# Designing a nanobody for a mixed surface on serine acetyltransferase

A binding site that is all grease or all charge gives a designer a simple brief. This one does not. The target is serine acetyltransferase, a bacterial enzyme of cysteine synthesis, and the binder is a nanobody, a single small antibody domain. The patch it covers puts water-shunning strand residues beside loops that carry charges, polar side chains and exposed backbone. A good binder has to bury the first kind of surface without leaving the second kind short of partners.

The structures below are modelled, and every verdict on binding comes from a computed prediction about the interface; nothing here was measured. Whether any of these nanobodies binds in reality is unknown.

Target, serine acetyltransferase: MDIPTSTRIDGNPIVHHPVGLVISDNAHIENNVQLRQNTTIGVRRSGGPAPRLREGADIGANVVILGGVTVGERATIGAGSVVLIDIPPGAIAVGNPARIVRKDQ

Starting nanobody: DVQLQESGGGLVQAGGSLRLSCAASGSVDDFQMMGWWRQAPGKEREFVARIPSSGRIYLADSVKGRFTISIDSAENTLALQMNRLKPEDTAVYYCFALFVGEYWGQGTQVTVSS

Structure prediction before any mutation:
């Protein structure tokens, strides 16, 4: 697990299996975000913006989240997904590249 | 390949209760999340409730205090207990599971008469 000291983590992230978890120093992980193994939360290129994971987001195993995207409150990212877009609150996203399941209303 | 089958739907008078079940071909404890969505005639499918393998249960505001979602690991089922049913709860109820990809059941009809 590689989480730089400058990474902002609000309160109690839930880390199920920290093997292969890599988080950029500029990322912001809000309270109650769930993280799993083999997941990368980072920039697309050196010096670029990093992701923000809003409260209660549920990140599956083997997920890649890159760039200045926001994963909304209580959103769910299915295992194996590559997230390159903003994910609305409560939405479910899956796939590579990730797409929103249209059941978030 | 995950297969989901709903049961327990039917006709009930307003104020009544129903319990929906969803049988899964895989272990219910292995899914990242399971839940229930519903679709009324002429409307889009809408969220009802979800239960992740860990973390918070979420319910739609319209059903809070009336519906309860649970997993029964021994029977390998997802359940939705629906109490104080209203005519506006009339819909086809779909079981949903998230594993590697999304999986949906075929739906079970719930009809609430006034």
């Amino acid at each position: 697990m590689d989480i730089p000291t400058s990474t902002r983590i609000d309160g109690n992230p839930i880390v199920h299996h920290p093997v292969g978890l890599v988080i950029s120093d500029n990322a912001h992980i809000e309270n109650n975000v769930q993280l799993r193994q083999n997941t990368t939360i980072g920039v697309r290129r050196s010096g670029g913006p990093a992701p923000r994971l809003r409260e209660g987001a549920d990140i599956g195993a083997n997920v890649v989240i890159l760039g200045g995207v926001t994963v909304g409150e209580r959103a769910t990212i299915g295992a194996g997904s590559v997230v390159l877009i903003d994910i609305p609150p409560g939405a479910i996203a899956v796939g590579n590249p990730a797409r929103i399941v249209r059941k978030d209303q | 390949d995950v297969q989901l089958q709903e049961s327990g739907g039917g006709l009930v008078q307003a104020g009544g209760s129903l319990r929906l079940s969803c049988a899964a071909s895989g272990s219910v404890d292995d899914f990242q999340m399971m839940g229930w969505w519903r679709q009324a005639p002429g409307k889009e499918r809408e969220f009802v409730a979800r239960i992740p393998s860990s973390g918070r249960i979420y319910l739609a505001d319209s059903v809070k205090g009336r519906f309860t979602i649970s997993i029964d690991s021994a029977e390998n089922t997802l359940a939705l207990q629906m109490n104080r049913l209203k005519p506006e709860d009339t819909a086809v109820y779909y079981c949903f599971a998230l594993f590697v990809g999304e999986y949906w059941g075929q739906g079970t009809q719930v009809t609430v008469s006034s």

Residues are counted straight along each chain as shown, not by an antibody numbering scheme. On the target, Ile92, Val94, Val101 and Arg102 lie in strands, while His16, Gln34, Arg36, Asp58, Arg74, Thr76, Ile77, Gly78 and Ala79 lie in loops. In the starting model, the nanobody's Met33, Trp37, Phe96 and Leu98 gather around target Ile92. Its Gln32, Arg50 and Ser54 make hydrogen bonds to the surrounding loops. Each design below changes the template, meaning the best design so far, and replaces it only if it is predicted to be better.

1. The first design carries Ser54Ala, in the nanobody's second binding loop (CDR2). The substitution is predicted to be harmless, and the template stays as it was. Ser54 uses its side chain to hydrogen-bond with target His16 and Gln34, and its backbone also bonds to Gln34. Alanine gives up the side-chain bonds and keeps the backbone one. Perhaps the retained backbone bond does most of the useful work here.

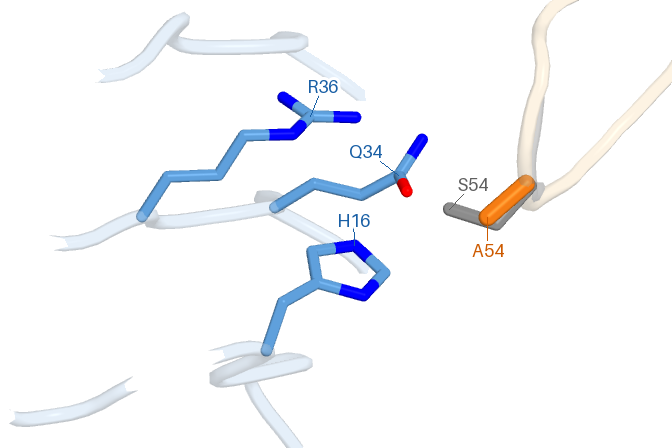
Ser54Ala beside target His16, Gln34 and Arg36, with the old side chain in gray, the new one in orange and the target's residues in blue. The close-ups each come from a single predicted structure, whose polar contacts are dashed; the text counts only contacts that most of the models share.

2. Next comes Glu102Trp, near the end of CDR3, the third binding loop. It is predicted to be very harmful, so the template is kept. Glu102 rests against target Val101, a strand residue. The tryptophan has no reliably modelled position, so its contacts cannot be read. Size is a plausible culprit, since tryptophan is much bulkier than glutamate and may not fit the same space.

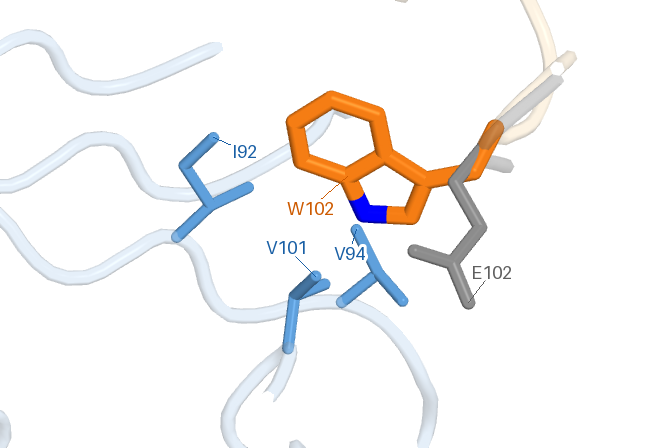
Glu102Trp laid onto the earlier design's pose, near target Ile92, Val94 and Val101.

3. Ser54Thr returns to CDR2 with a slightly larger side chain that still has a hydroxyl group. The prediction calls this substitution harmless too, with no gain to carry forward. Threonine keeps the hydrogen bonds to target His16 and Gln34, including the one from its backbone, and adds packing against His16. The extra methyl group is evidently tolerated, but the added contact brings no predicted benefit.

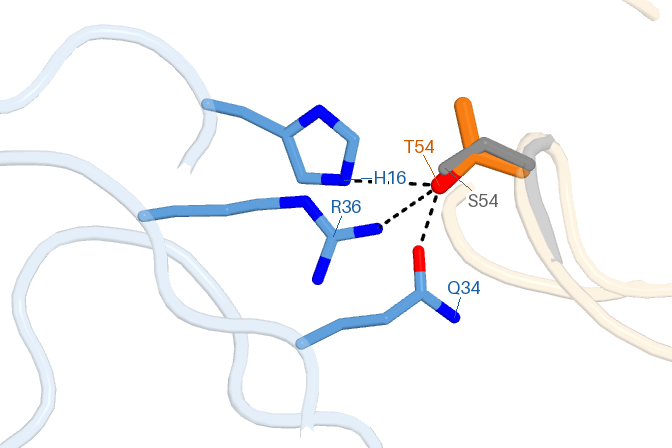
Ser54Thr beside target His16, Gln34 and Arg36.

4. This design joins Arg50Ser in CDR2 + Val100Thr in CDR3. Together they are predicted to be harmful, and the template does not change. Arg50 hydrogen-bonds through its side chain to the backbone of target Arg74, although the two positive charges sit close together. Val100 has no steady contact with the target. Neither new side chain is placed with confidence. Serine is much shorter than arginine, so a lost bond to the Arg74 backbone may explain the drop, but the pair cannot be separated here.

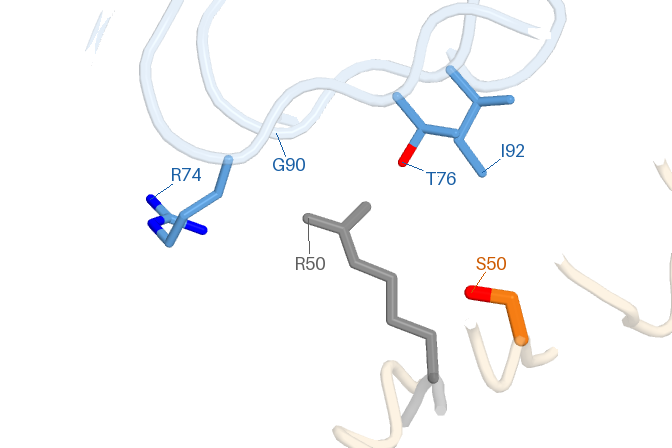
Arg50Ser near target Arg74, Thr76, Gly90 and Ile92.

5. Leu98His swaps a greasy CDR3 side chain for a polar ring. The predicted effect is very harmful, and leucine stays in the template. Leu98 packs against target Gly78 and Ile92, joining a loop to the strand beside it. The histidine cannot be placed reliably. A likely reason is polarity: histidine is less at home than leucine against a water-shunning residue such as Ile92.

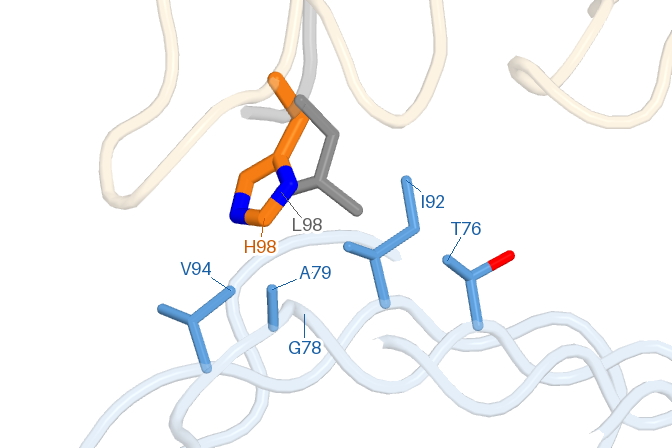
Leu98His near target Thr76, Gly78, Ala79, Ile92 and Val94.

6. With Arg50Tyr, CDR2 trades a long, positively charged side chain for an aromatic one. This is predicted to be very harmful, so Arg50 remains. The change removes the like charge next to target Arg74, which might look attractive on paper. It also removes the arginine that bonds to the Arg74 backbone, and the tyrosine has no dependable position. The inference is that this hydrogen bond matters more than relief from the neighboring charge.

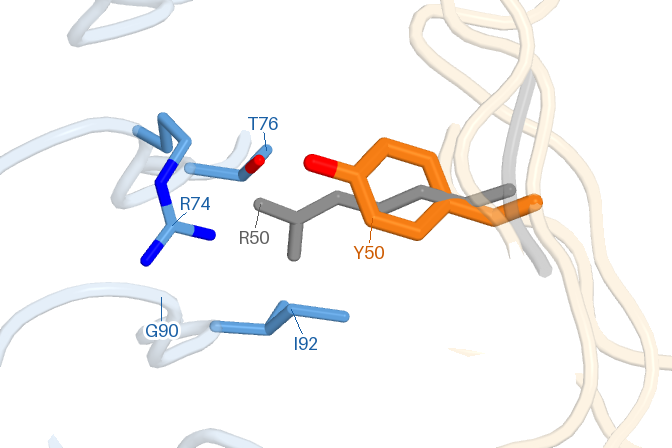
Arg50Tyr near target Arg74, Thr76, Gly90 and Ile92.

7. Ser53Glu in CDR2 + Val100Thr in CDR3 make up this design. The pair is predicted to be harmless, and the template is unchanged. Ser53 only grazes target Arg36, whereas Glu53 forms a salt bridge with it, as opposite charges should. Thr100 now packs on target Ala79, and neighboring Phe99 gains both packing and a backbone-to-backbone hydrogen bond there. Gln32 also picks up a bond to the backbone of Asp58. The contacts do not explain why so many additions leave the prediction level.

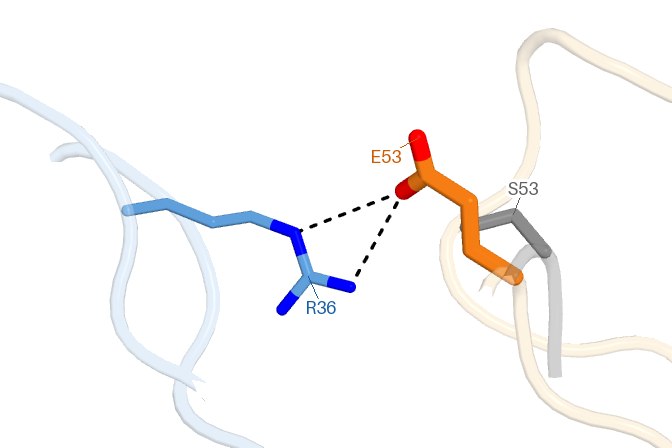
Ser53Glu facing target Arg36.

8. Gln32Tyr changes CDR1, the first binding loop. It is predicted to be very harmful, and the template keeps its glutamine. Gln32 is a busy residue, with side-chain hydrogen bonds to target Asp58 and to the backbone of Ile77 and Ala79. The tyrosine has no trustworthy pose. A bulky ring probably cannot stand in for a slim amide that serves several polar partners at once.

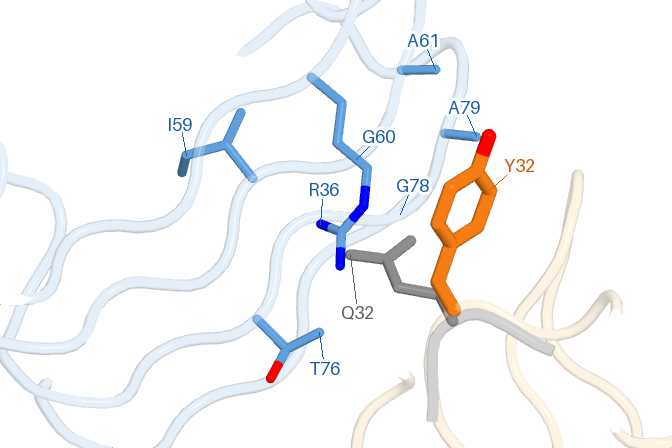
Gln32Tyr near target Arg36, Ile59, Gly60, Ala61, Thr76, Gly78 and Ala79.

9. Here Ser53Glu is paired with a different partner, Phe96Tyr in CDR3. The combination is predicted to be helpful and becomes the new template. Glu53 again makes its salt bridge with target Arg36, and Tyr96 keeps the packing on Ile92 that Phe96 had. Elsewhere, the nanobody's Glu102 gains a salt bridge with target Arg102, and Gln32 gains a bond to the backbone of Asp58. Better charge pairing may contribute, though neither substitution has been tested alone, so the credit stays with the pair.

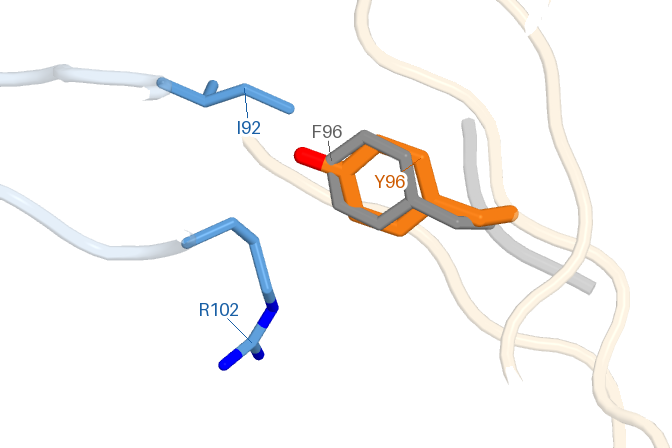
Phe96Tyr near target Ile92 and Arg102.

10. Val100Thr now appears by itself, on the template that holds Glu53 and Tyr96. It is predicted to be helpful, and Thr100 joins the template. The valine scarcely meets target Ala79, while the threonine packs on it. Phe99 next door also packs on Ala79 and forms a backbone-to-backbone hydrogen bond with it. Closer contact along this edge is a reasonable explanation, but the gain is shown only in this setting.

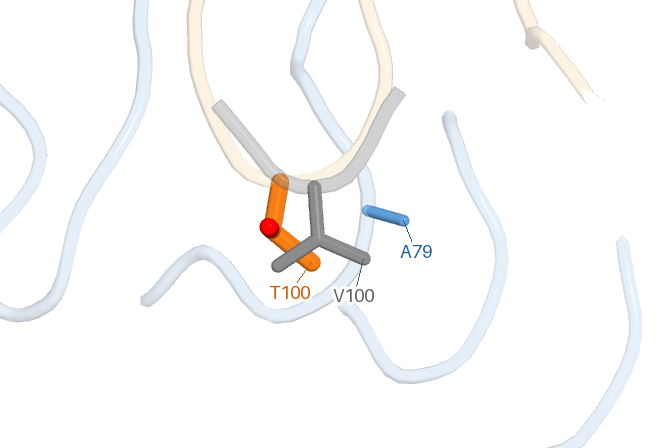
Val100Thr beside target Ala79.

11. Tyr58Phe, in CDR2, removes a single hydroxyl group. The substitution is predicted to be harmless, and the template keeps tyrosine. Both side chains pack on target Arg74. Since the aromatic ring survives and the hydroxyl has no listed bond to the target, the ring is probably the part that counts.

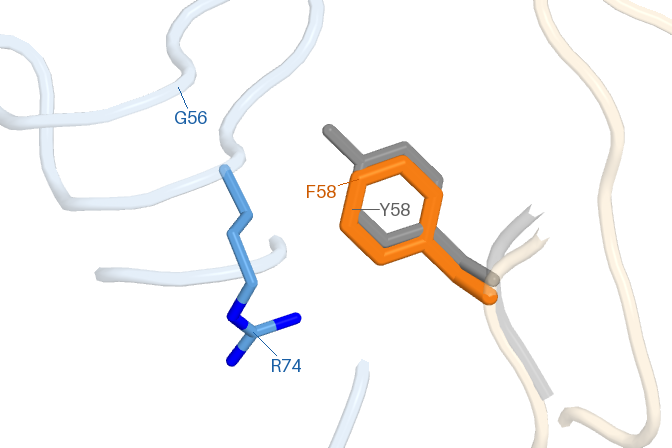
Tyr58Phe near target Gly56 and Arg74.

12. Two charged side chains become neutral amides in Arg50Asn + Glu102Gln. The prediction for the pair is very harmful, so neither is kept. In the present template, Arg50 bonds to the backbone of target Arg74 and also forms a salt bridge with target Asp104. Glu102 packs on Val101 and Arg102 and pairs with the charge of Arg102. Neither replacement is confidently placed. Losing charge at both sites is a fair explanation, but the design cannot say which loss weighs more.

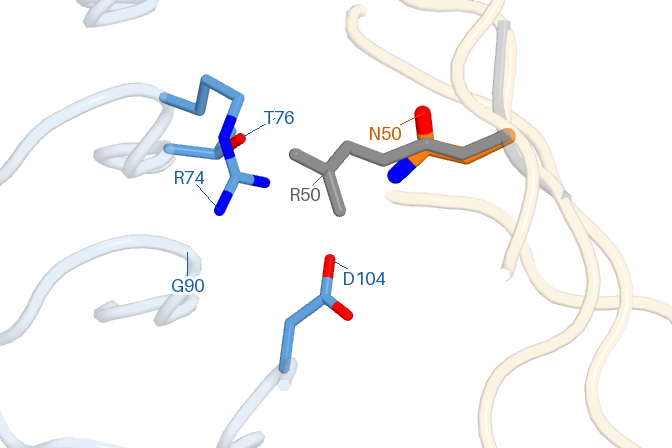
Arg50Asn laid onto the earlier design's pose, near target Arg74, Thr76, Gly90 and Asp104.

13. Arg50Thr tests the same CDR2 position alone. It too is predicted to be very harmful, and arginine stays. The threonine has no reliable pose, so what it touches is unknown. What it lacks is clear: it is short and uncharged, so it cannot form a salt bridge with target Asp104 and is poorly suited to replace arginine's reach toward the Arg74 backbone.

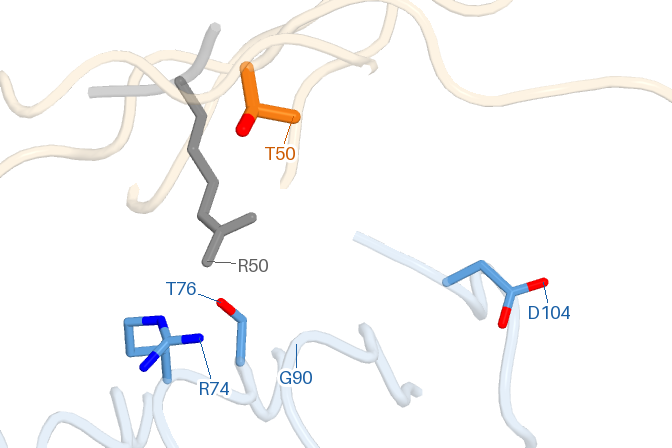
Arg50Thr near target Arg74, Thr76, Gly90 and Asp104.

14. In Leu98Ser, the CDR3 leucine gives way to a small polar residue. This is predicted to be very harmful, and the template holds on to Leu98. That leucine now packs on target Thr76 and Ile92. The serine is not placed with confidence. It offers little greasy surface, which probably leaves Ile92 poorly covered, and the same reasoning suits the earlier histidine.

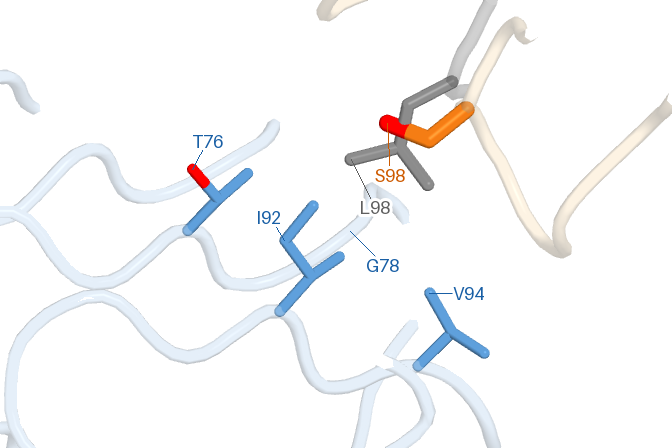
Leu98Ser near target Thr76, Gly78, Ile92 and Val94.

15. This design combines Gln32Arg in CDR1 + Arg56Ser in CDR2. Together they are predicted to be very harmful, and the template is retained. Gln32 bonds through its side chain to Asp58 and to the backbone of Asp58, Ile77 and Ala79, while Arg56 merely brushes target Asn32. Neither new side chain has a dependable position. An arginine near Asp58 sounds favorable by charge, yet it is larger than glutamine and may not keep the same set of bonds. The pair leaves the blame unassigned.

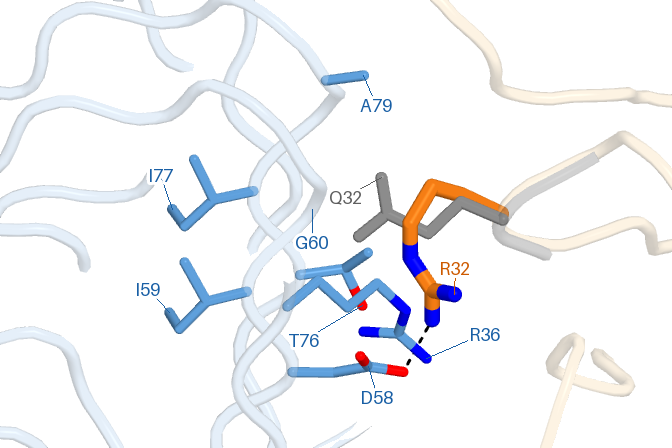
Gln32Arg near target Arg36, Asp58, Ile59, Gly60, Thr76, Ile77 and Ala79.

16. Gln32Glu is a close match in size but brings a negative charge. Even so, it is predicted to be very harmful, and glutamine stays in the template. Glu32 gains a salt bridge with target Arg36 and packs on Gly78 and Ala79, and Leu98 picks up packing on Val94. In exchange, the glutamine's hydrogen bonds disappear and the new charge sits close to that of Asp58. Repulsion there, together with the lost bonds, probably outweighs the gains.

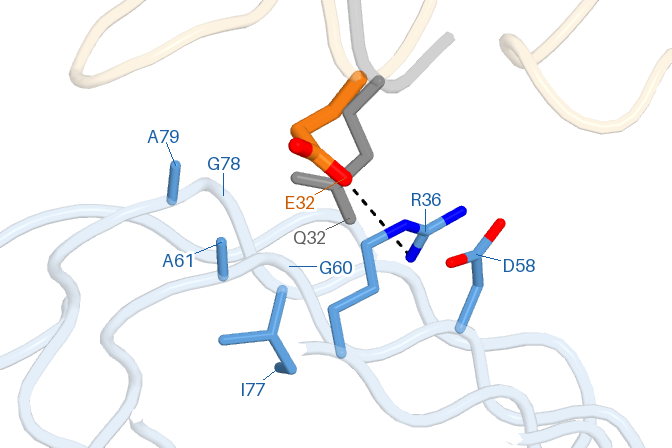
Gln32Glu near target Arg36, Asp58, Gly60, Ala61, Ile77, Gly78 and Ala79.

17. Pro52Tyr replaces a compact CDR2 residue with a large aromatic one. It is predicted to be very helpful, and Tyr52 enters the template. Pro52 hardly meets target Gln34 and Asp58. Tyr52 packs on Asp58 and Thr76 and hydrogen-bonds with Thr76. Nearby, Arg56 now bonds to the backbone of target Asn32 and Gly56 and packs on Gln34. A larger side chain with a polar tip probably fills space that proline leaves unused.

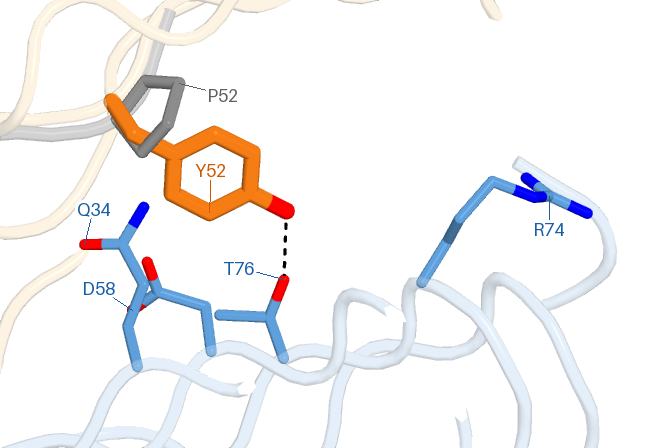
Pro52Tyr near target Gln34, Asp58, Arg74 and Thr76.

18. Tyr52Asn keeps a polar group at that position but drops the aromatic ring. The predicted result is harmless, with no improvement, so the template keeps tyrosine. Asn52 exchanges the contacts with Asp58 and Thr76 for hydrogen bonds to target Gln34 and Asp58. Meanwhile, Gln32 loses its bonds to both the side chain and the backbone of Asp58. New polar contacts may offset the lost ones, which would make the ring useful but not essential.

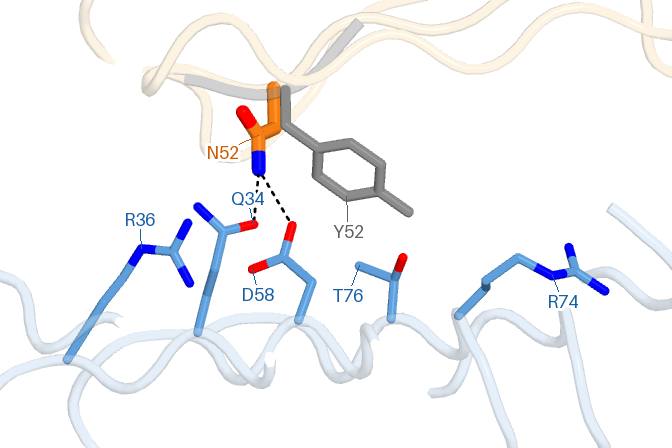
Tyr52Asn near target Gln34, Arg36, Asp58, Arg74 and Thr76.

19. Tyr96Asp + Glu102Asp place two short acids in CDR3. The pair is predicted to be very harmful, and the template stands. Both aspartates form salt bridges with target Arg102, and Leu98 gains packing on Gly78. But residue 96 no longer packs on Ile92, and Met33 and Trp37 lose their hold on it as well. Gln32 also loses its bond to the backbone of Asp58. Extra charge pairing probably cannot repay the loss of greasy contact, though the two substitutions are not separated.

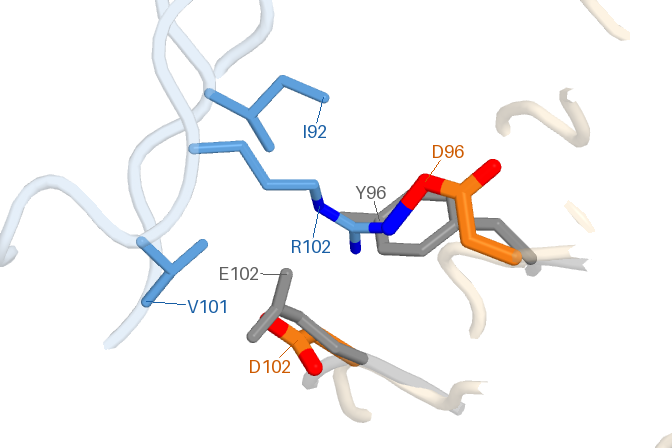
Tyr96Asp and Glu102Asp near target Ile92, Val101 and Arg102.

The best design overall is the one that arrived with Pro52Tyr. It differs from the starting nanobody by Pro52Tyr + Ser53Glu + Phe96Tyr + Val100Thr, and its predicted binding is far better than the starting point's.

Final nanobody: DVQLQESGGGLVQAGGSLRLSCAASGSVDDFQMMGWWRQAPGKEREFVARIYESGRIYLADSVKGRFTISIDSAENTLALQMNRLKPEDTAVYYCYALFTGEYWGQGTQVTVSS

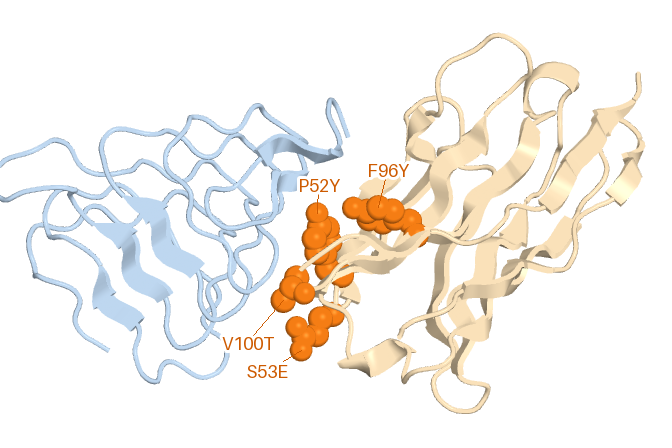
The whole final complex, with the target in pale blue, the nanobody in pale orange and the side chains that differ from the start as orange spheres.

What does this target want from a binder? At its center, the predictions favor a greasy cluster over target Ile92. Leucine at binder position 98 is the clearest case, since both polar replacements are predicted to be very harmful. An aromatic residue at 96, with Met33 and Trp37 alongside, completes the cluster. Aspartate at 96 was tried only together with a change at 102, so the warning against it is less certain.

Around that center, the loops call for specific polar partners. Position 32 favors glutamine, a neutral amide that can bond to Asp58 and the nearby backbone. Tyrosine and glutamate both fare very badly there alone, and arginine does so in a pair. Position 50 favors arginine, despite the like charge of target Arg74. Tyrosine and threonine fail there on their own, while serine and asparagine appear only in harmful pairs.

At the edges, position 52 favors a side chain that reaches the target and can hydrogen-bond: tyrosine is predicted to be far better than proline, and asparagine does about as well as tyrosine. Glutamate at 53 suits target Arg36, but its own contribution was never isolated. Threonine at 100 helps beside Ala79 in the improved template, though not clearly in every setting. Glutamate at 102 looks worth keeping near Arg102; tryptophan is a poor choice, and the evidence against glutamine and aspartate comes only from pairs.

Some positions are forgiving. Serine, alanine and threonine are predicted to be equivalent at 54, as are tyrosine and phenylalanine at 58. The main things to avoid are polar side chains at 98, loss of the arginine at 50, and any swap at 32 that gives up the glutamine's hydrogen bonds. A new salt bridge is no guarantee either: the predictions favor added charge only where the greasy center and the existing hydrogen bonds stay intact.